# Fitting an Antibody Fv to a Thioredoxin Family Protein

The target was a thioredoxin family protein from Paracoccaceae.

Target sequence: MTWHSYAEGLERAQVEGKPIYMLVHATWCPTCRAFRSVFFERRVEALSQKLIFVLVDRDQEPEISQAYAPDGDYVPRSMILSPEGVLQGALNSERSDYRYFLPVENPGPLIGLLQRALEIRI

Starting Fv, numbered sequentially along each chain: VH: EVQLVESGAEVKKPGSSVKVSCKASGDTFTDFIDSWVRQAPGQGLEWMGGIDTEEGQTNYAQKFQGRVTITADESTSTAYMELSSLRSEDTAVYYCAREIWTKLPTGFYAVHIAVWGQGTTVTVSS VL: QSALTQPASVSGSLGQSVTISCTGSSSDVGGHFFVSWYQQHPGKAPNLMIYDTNRASGVSNRFSGSKSGNTASLTISGLQAEDEADYYCSSYTFEGITVFGGGTKLTVL

Co-folded model of the target and the binder:
């Protein structure tokens, strides 16, 4: 699958009229390491072709990370943006805290998030 | 049980570099970080940095950025820490350590040091 | 870098209990204040005693860890002469680094 920078992804999303899946991570982060396996799932790969996947490194791009930190600057965060880059806050993990944290043990929650993003026509 | 054995004591001149090795034996961990902690005489413990041996990713404490390089050789189960531009303030005992991942009730992971090496004394004097 | 605050020293008599505190400013992984405790005798490497609130393998049940908010505590009950050592708390921070408290010298009277 193809991951875009924030700037590149925003431009492409506007041109193609596609929602953005943005992952905010850090390379040192053990939770982010454990989460990587979820992206090898074939269904995630297939869905990724219908969205623009953006990868943000919290340490390299702290201003972008902080702009999308409504409930804290923790990693990993999985967020759905409109093609204009507006956070779709209703599309989340449904946790009461750390609402943009998805379980790292299986791909199901990520698949569900991506499917909801495509169904809502943002 | 994992044991960490470090290389011998070193005496260095200011401005030089030192490279300490740390050999692991009895390895039963699947996910770990080889890290380094130093302790100046009469002082506390100070984390320097670590390397995720499977990915080769490094993370360093800000104080040591640009002076420390941590590497690992998986084929020999040995980690290395190199500190350059040595000063008298770098005189310390240097411990290698192995951090392991711990899953928290929140679903996030943290790390803690499970095993320590015996320490390597590095003396920097003119 | 995040700081962990420990008292410089504590003391207790043989057979009594002592508690060592470790207070962080914040910035744990996922909002969980995760603290480990290490014991260091003079001239020796540190040893892991507690990770979060769990005893490490082989550690006496006289050692227990607890926490409330951003304060972790190491309690040593039934103090013995060999418990006299330096004790360090440690946390894994929001920045992905490990930090240590300043250490606490335990004196057994």
């Amino acid at each position: 699958m193809t991951w875009h920078s924030y700037a590149e992804g925003l431009e492409r999303a506007q041109v193609e009229g596609k929602p953005i899946y943005m992952l905010v991570h850090a390379t040192w982060c053990p939770t982010c390491r454990a989460f990587r396996s979820v992206f090898f799932e074939r269904r995630v790969e297939a869905l990724s072709q219908k969205l623009i996947f953006v990868l943000v490194d919290r340490d390299q791009e702290p201003e972008i990370s902080q702009a999308y930190a409504p409930d804290g600057d923790y990693v990993p965060r999985s967020m759905i943006l409109s093609p204009e880059g507006v956070l779709q806050g209703a599309l989340n993990s449904e946790r009461s805290d750390y609402r943009y944290f998805l379980p790292v043990e299986n791909p199901g929650p990520l698949i569900g998030l991506l499917q909801r993003a495509l169904e809502i026509r943002i | 049980e994992v044991q960490l054995v470090e290389s011998g004591a070193e005496v260095k001149k200011p401005g030089s570099s030192v490279k300490v090795s740390c050999k692991a034996s009895g390895d039963t961990f699947t996910d770990f970080i080889d890290s380094w902690v130093r302790q100046a005489p009469g002082q506390g413990l100070e984390w320097m940095g670590g390397i995720d041996t499977e990915e080769g990713q490094t993370n360093y404490a800000q104080k040591f950025q640009g002076r420390v390089t941590i590497t690992a050789d998986e084929s020999t189960s040995t980690a290395y820490m190199e500190l350059s531009s040595l000063r008298s303030e770098d005189t310390a005992v240097y411990y290698c350590a192995r951090e392991i991942w711990t899953k928290l009730p929140t679903g996030f992971y943290a790390v803690h040091i499970a095993v320590w090496g015996q320490g390597t004394t590095v003396t920097v004097s003119s | 870098q995040s700081a962990l605050t420990q008292p410089a020293s504590v003391s207790g008599s043989l057979g009594q209990s002592v508690t060592i505190s470790c207070t962080g400013s914040s910035s744990d992984v996922g909002g969980h204040f995760f603290v480990s405790w290490y014991q260091q005798h003079p001239g020796k490497a540190p040893n892991l005693m507690i990770y979060d609130t769990n005893r490490a393998s082989g550690v006496s049940n006289r050692f227990s860890g607890s926490k409330s908010g951003n304060t972790a505590s190491l309690t040593i009950s039934g103090l013995q002469a060999e418990d006299e050592a330096d004790y360090y708390c440690s946390s894994y921070t929001f920045e992905g680094i490990t930090v240590f408290g300043g250490g606490t010298k335990l004196t057994v009277l």

None of these binders was made or assayed; all structures and binding effects were predicted.

## The CDR3 loops and nearby residues

The first candidate changed heavy Phe108 to Asn and light Tyr92 to Leu. Phe108 had nestled among target Thr31, Tyr74, Tyr98 and Phe101, while Tyr92 had touched target Pro30 and hydrogen-bonded to the backbone of target Trp28. With these replacements, the Fv was predicted to bind far worse, and the starting design remained the incumbent. No reliable complex emerged. Losing aromatic packing was a likely cause, though the two effects could not be separated.

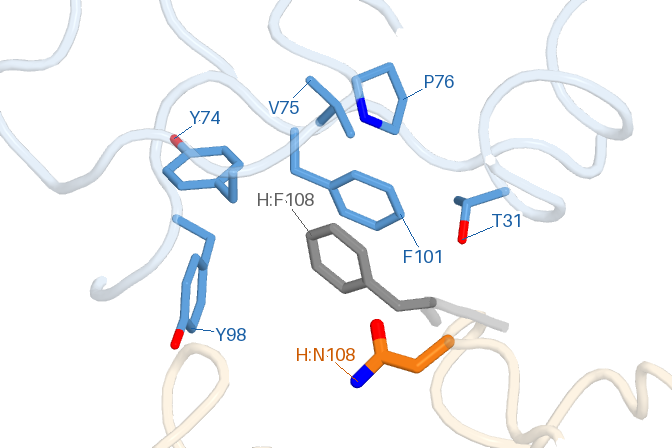
Heavy Phe108 (gray) to Asn (orange), overlaid on the earlier pose, with target residues including Thr31, Tyr74, Tyr98 and Phe101 in blue. In every panel, a dashed line is a polar contact in that particular model; the discussion ignores those that don't recur across predictions.

Next came heavy Ile100 to Val and light Phe34 to Ala, at positions without lasting target contact. The pair left an about equally good binder in the prediction and was not adopted. Neither new residue engaged the target, which probably explained the tolerance.

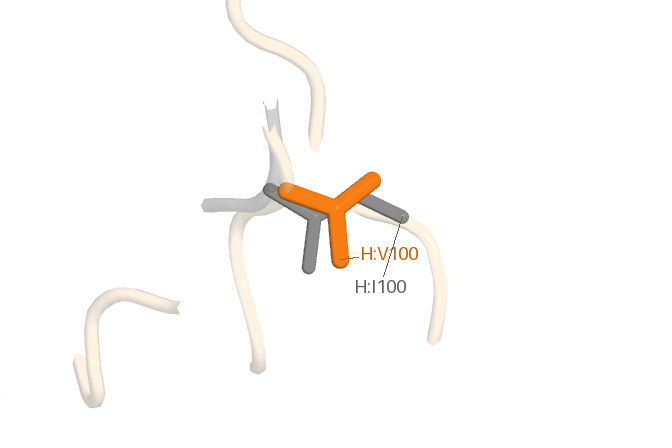
Heavy Ile100 to Val, with no target residue near enough to draw.

Heavy Tyr109 to Asn replaced a residue that lay against target Pro30, Thr31 and Ala34 and made a backbone hydrogen bond to Thr31. It was expected to make the Fv a far looser binder, and the incumbent stood. The candidate could not be placed with confidence. Small, polar asparagine presumably could not cover this helical surface as the ring had.

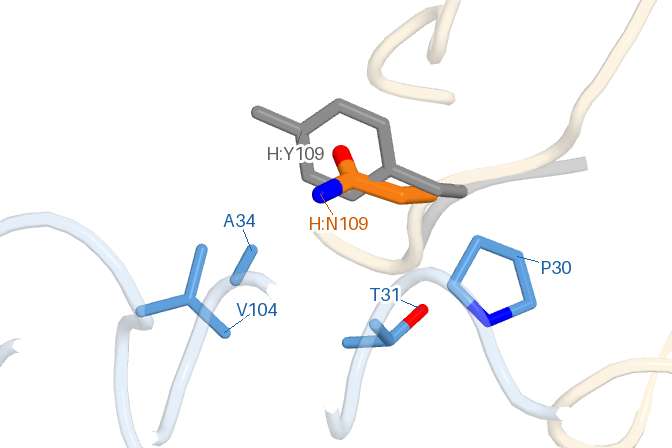
Heavy Tyr109 to Asn, beside target Pro30, Thr31, Ala34 and Val104.

## Around target Trp28 and Arg58

Heavy Asn59 to Tyr was paired with light His32 to Tyr. Asn59 had rested on target Trp28; His32 had no consistent partner. This candidate was modelled as a better binder and became the incumbent. Tyr59 reached target Thr27 as well as Trp28, while light Tyr32 stayed out of contact. Elsewhere, target Arg33 gained a salt bridge from heavy Asp31 and packing from heavy Glu54. Either replacement might have been responsible.

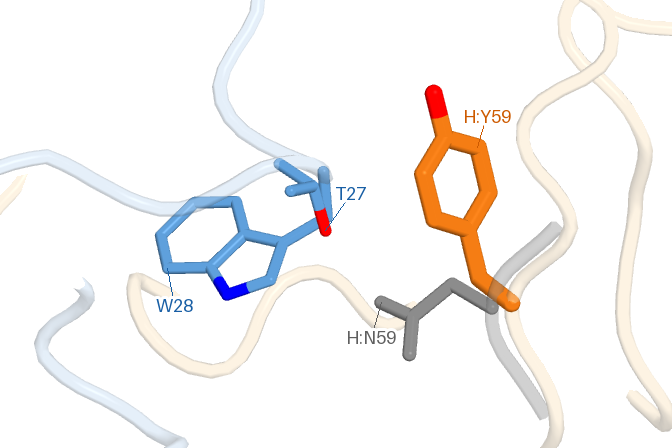
Heavy Asn59 to Tyr, beside target Thr27 and Trp28.

The next candidate combined heavy Trp101 to Phe with light Phe94 to Asn. Trp101 had leaned on target Pro30, and Phe94 had made a backbone hydrogen bond to target Arg58. With both in place, the Fv was predicted to bind better, and both were carried forward. The new residues kept the same interactions, so the contacts did not explain the gain.

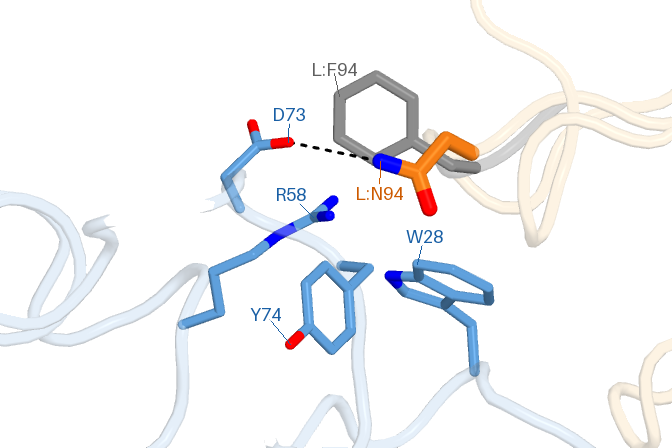
Light Phe94 to Asn, near target Trp28, Arg58, Asp73 and Tyr74.

## Target Pro30 and the aromatic patch

Heavy Phe101 to Met and heavy Phe108 to Leu replaced one ring on target Pro30 and another on the patch formed by target Thr31, Tyr74, Tyr98 and Phe101. They left a far weaker predicted binder and were dropped. No trustworthy pose was found. Both positions stayed hydrophobic, suggesting that at least one also needed a ring's shape.

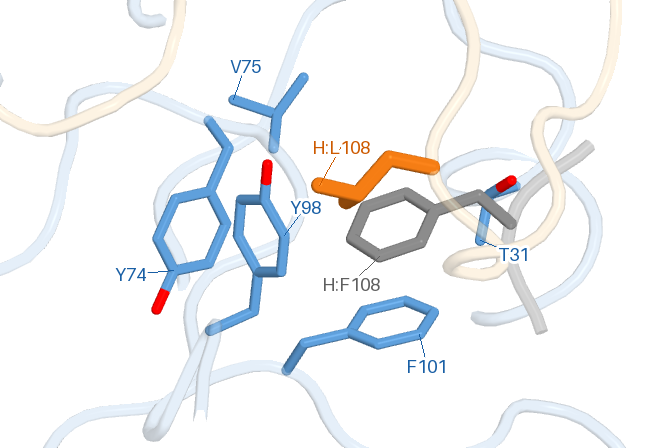
Heavy Phe108 to Leu, among target Thr31, Tyr74, Tyr98 and Phe101.

Light Tyr92 to Gly removed a side chain then touching target Trp28 and Pro30. It was expected to loosen binding, so tyrosine stayed. Gly92 lost contact, and heavy Tyr59 lost a hydrogen bond to the backbone of target Thr27. Heavy Tyr109, heavy Val111 and light Ile97 newly met target Val104, Pro30 and Trp28, respectively, but apparently could not make up for the missing ring.

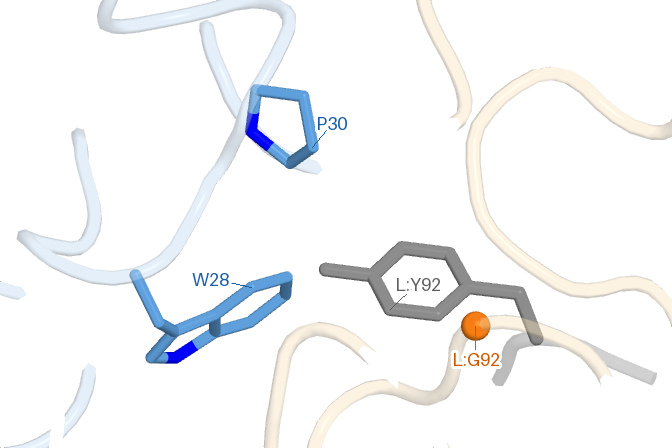
Light Tyr92 to Gly, beside target Trp28 and Pro30.

## The salt bridges

Heavy Glu54 to Trp accompanied heavy Phe108 to Ser. Glu54 had lain along target Arg33 and paired with its charge, while Phe108 had filled the aromatic patch. This candidate was computed to be a far worse binder than the incumbent and was discarded. It gave no dependable complex, plausibly because it surrendered both a salt bridge and extensive packing.

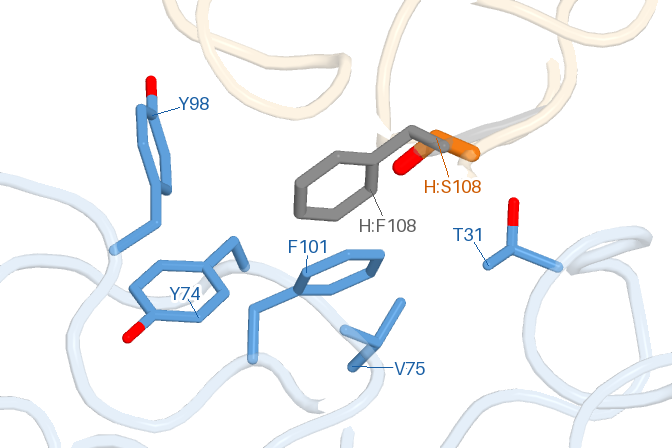
Heavy Phe108 to Ser, among target Thr31, Tyr74, Tyr98 and Phe101.

Heavy Asp52 to Glu lengthened another salt-bridge partner of target Arg33, while light Gly96 to Leu enlarged a residue that only grazed target Trp28. With this pair, the Fv was predicted to bind far worse, and neither was kept. Leu96 settled against Trp28, but Glu52 disengaged, and light Asn94 lost its bond to target Arg58. The longer acid may have fitted poorly, or the leucine may have shifted the interface.

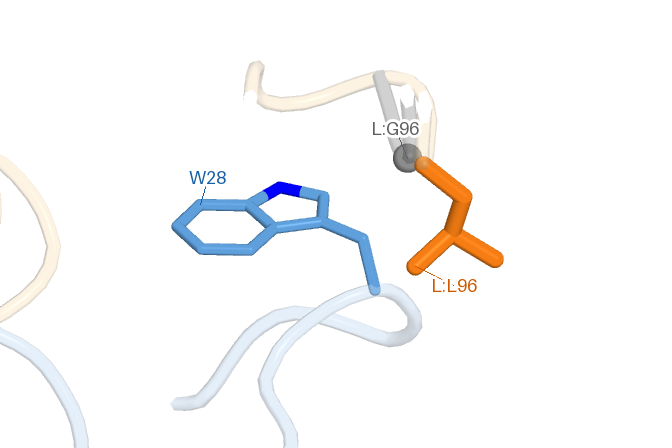
Light Gly96 to Leu beside target Trp28, with the old binder overlaid on the new pose.

Heavy Lys103 to Leu came with light Asn94 to Ser. Lys103 had formed a salt bridge with target Glu105, and Asn94 a backbone hydrogen bond to target Arg58. The replacements left a weaker binder in the model and were set aside. Ser94 preserved the bond, whereas Leu103 lost contact. The missing charge pair was the visible suspect, although serine could have contributed.

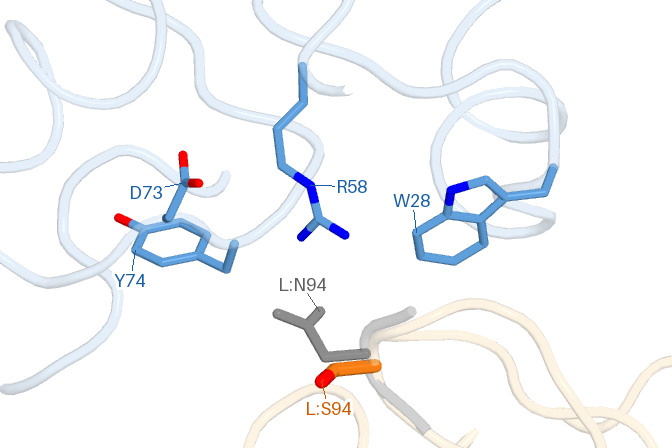
Light Asn94 to Ser, near target Trp28, Arg58, Asp73 and Tyr74.

## CDR-H2 and CDR-L3

Heavy Tyr59 to Asn restored the original residue where tyrosine had covered target Thr27 and Trp28 and hydrogen-bonded to the Thr27 backbone. The reversion was expected to tighten binding, and this candidate became the incumbent. Asn59 touched only Trp28, so its contacts offered no explanation. The result hinted that light Tyr32 had supplied the earlier joint gain, though intervening replacements might have changed what heavy position 59 preferred.

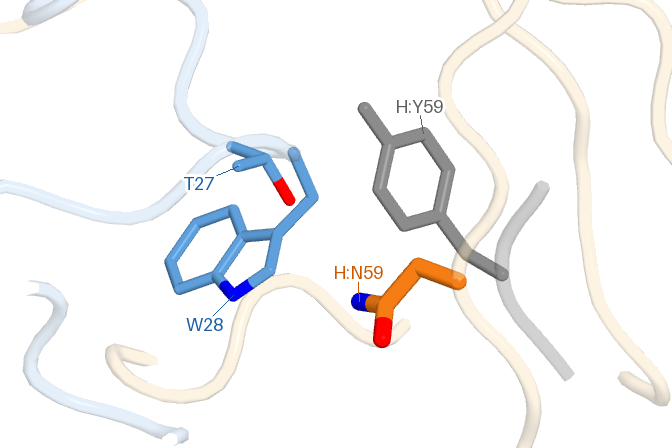
Heavy Tyr59 to Asn, beside target Thr27 and Trp28.

Light Tyr92 to Gly was then combined with light Asn94 to Asp. Tyr92 had sat on target Pro30, and Asn94 had held its backbone bond to target Arg58. The candidate was modelled as a far worse binder than the incumbent, which remained. Asp94 kept the bond and added packing and a salt bridge with Arg58, but Gly92 lost contact. The heavy chain gained contacts at target Trp28 while losing packing at target Thr27 and Arg33. The new charge pair apparently could not offset the lost ring and this rearrangement.

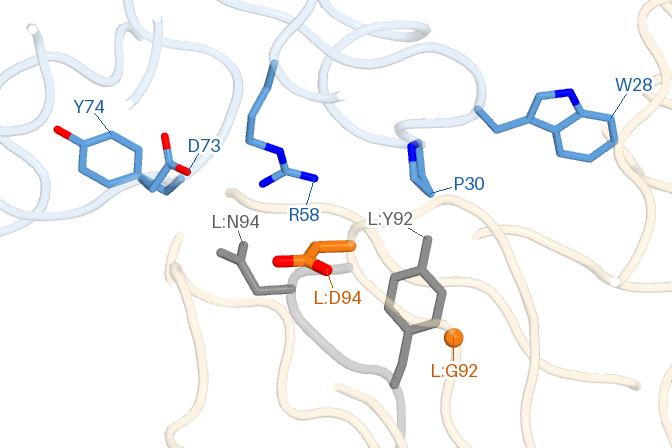
Light Asn94 to Asp and Tyr92 to Gly, near target Trp28, Pro30 and Arg58.

## Along CDR-H3

Heavy Phe108 to Leu, this time alone, removed the ring from target Thr31, Tyr74, Tyr98 and Phe101. With leucine there, the Fv was predicted to bind far worse, and phenylalanine was retained. No convincing pose remained. This isolated the position's importance: a branched aliphatic chain probably lacked the reach and flat face to engage three aromatic neighbours.

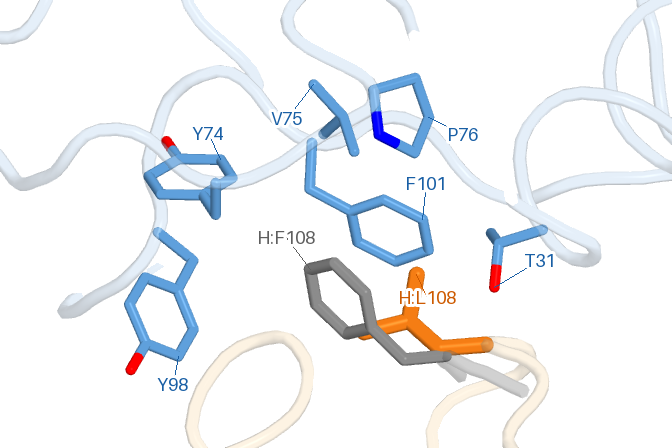
Heavy Phe108 to Leu, surrounded by target Thr31, Tyr74, Tyr98 and Phe101.

Heavy Phe101 to Tyr was paired with heavy Gly107 to Ile. The phenylalanine had contacted target Pro30 and Arg33, while the glycine had just brushed target Thr31, Phe101 and Val104. The pair left a far weaker predicted binder and was rejected. Tyr101 stayed on Pro30 and hydrogen-bonded to Arg33, and Ile107 met target Phe101 and Pro103. However, heavy Thr106 and Tyr109 lost hydrogen bonds to target Arg95 and Glu105, respectively, and heavy Glu55 lost packing against target Arg33. Added bulk at either position may have displaced the loop.

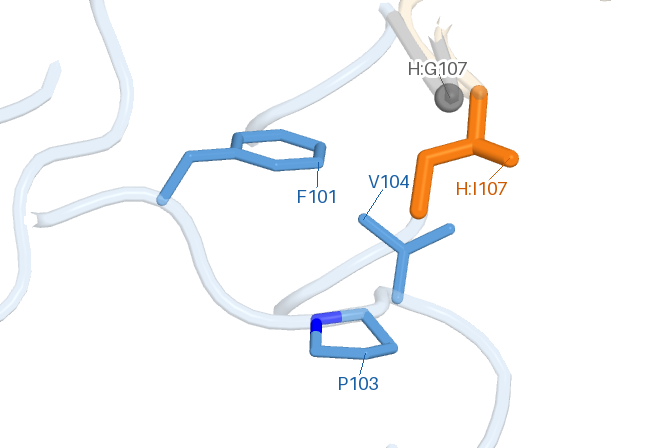
Heavy Gly107 to Ile, beside target Phe101, Pro103 and Val104.

## The whole interface

The best design carried heavy Trp101 to Phe, light His32 to Tyr and light Phe94 to Asn. It was predicted to bind far better than the start, with a confidently modelled interface.

Its sequence: VH: EVQLVESGAEVKKPGSSVKVSCKASGDTFTDFIDSWVRQAPGQGLEWMGGIDTEEGQTNYAQKFQGRVTITADESTSTAYMELSSLRSEDTAVYYCAREIFTKLPTGFYAVHIAVWGQGTTVTVSS VL: QSALTQPASVSGSLGQSVTISCTGSSSDVGGYFFVSWYQQHPGKAPNLMIYDTNRASGVSNRFSGSKSGNTASLTISGLQAEDEADYYCSSYTNEGITVFGGGTKLTVL

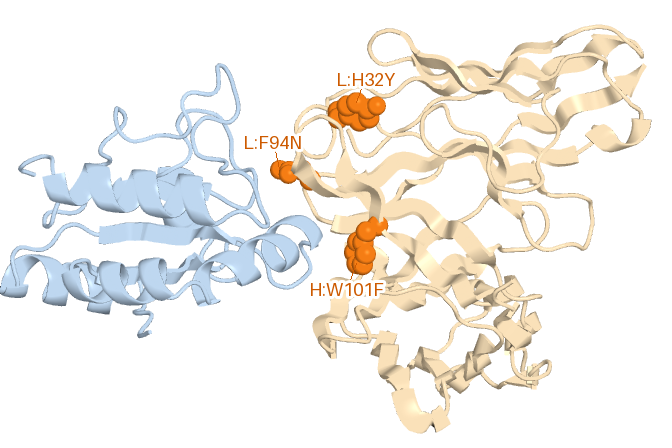
The final complex, with the target pale blue, the binder pale orange and side chains differing from the start as orange spheres.

The predictions favored three aromatic anchors: heavy Phe108 among target Thr31, Tyr74, Tyr98 and Phe101; heavy Tyr109 across target Pro30, Thr31 and Ala34; and light Tyr92 on target Pro30. Around them, the preferred design presented acids, heavy Asp31, Asp52 and Glu55, to target Arg33 and Arg36. Heavy Thr106, light Gly31 and light Asn94 made backbone hydrogen bonds to target Arg95, Tyr98 and Arg58, respectively. Asparagine was ultimately preferred to tyrosine at heavy position 59, and heavy Phe101 and light Asn94 were favored as a pair.

The predictions disfavored shrinking any anchor, even to leucine at heavy position 108. Less certainly, because the replacements came in pairs, they argued against lengthening heavy Asp52, removing the charge of heavy Glu54 or Lys103, and putting bulky side chains at heavy Gly107 or light Gly96. Extra contacts alone did not ensure better predicted binding.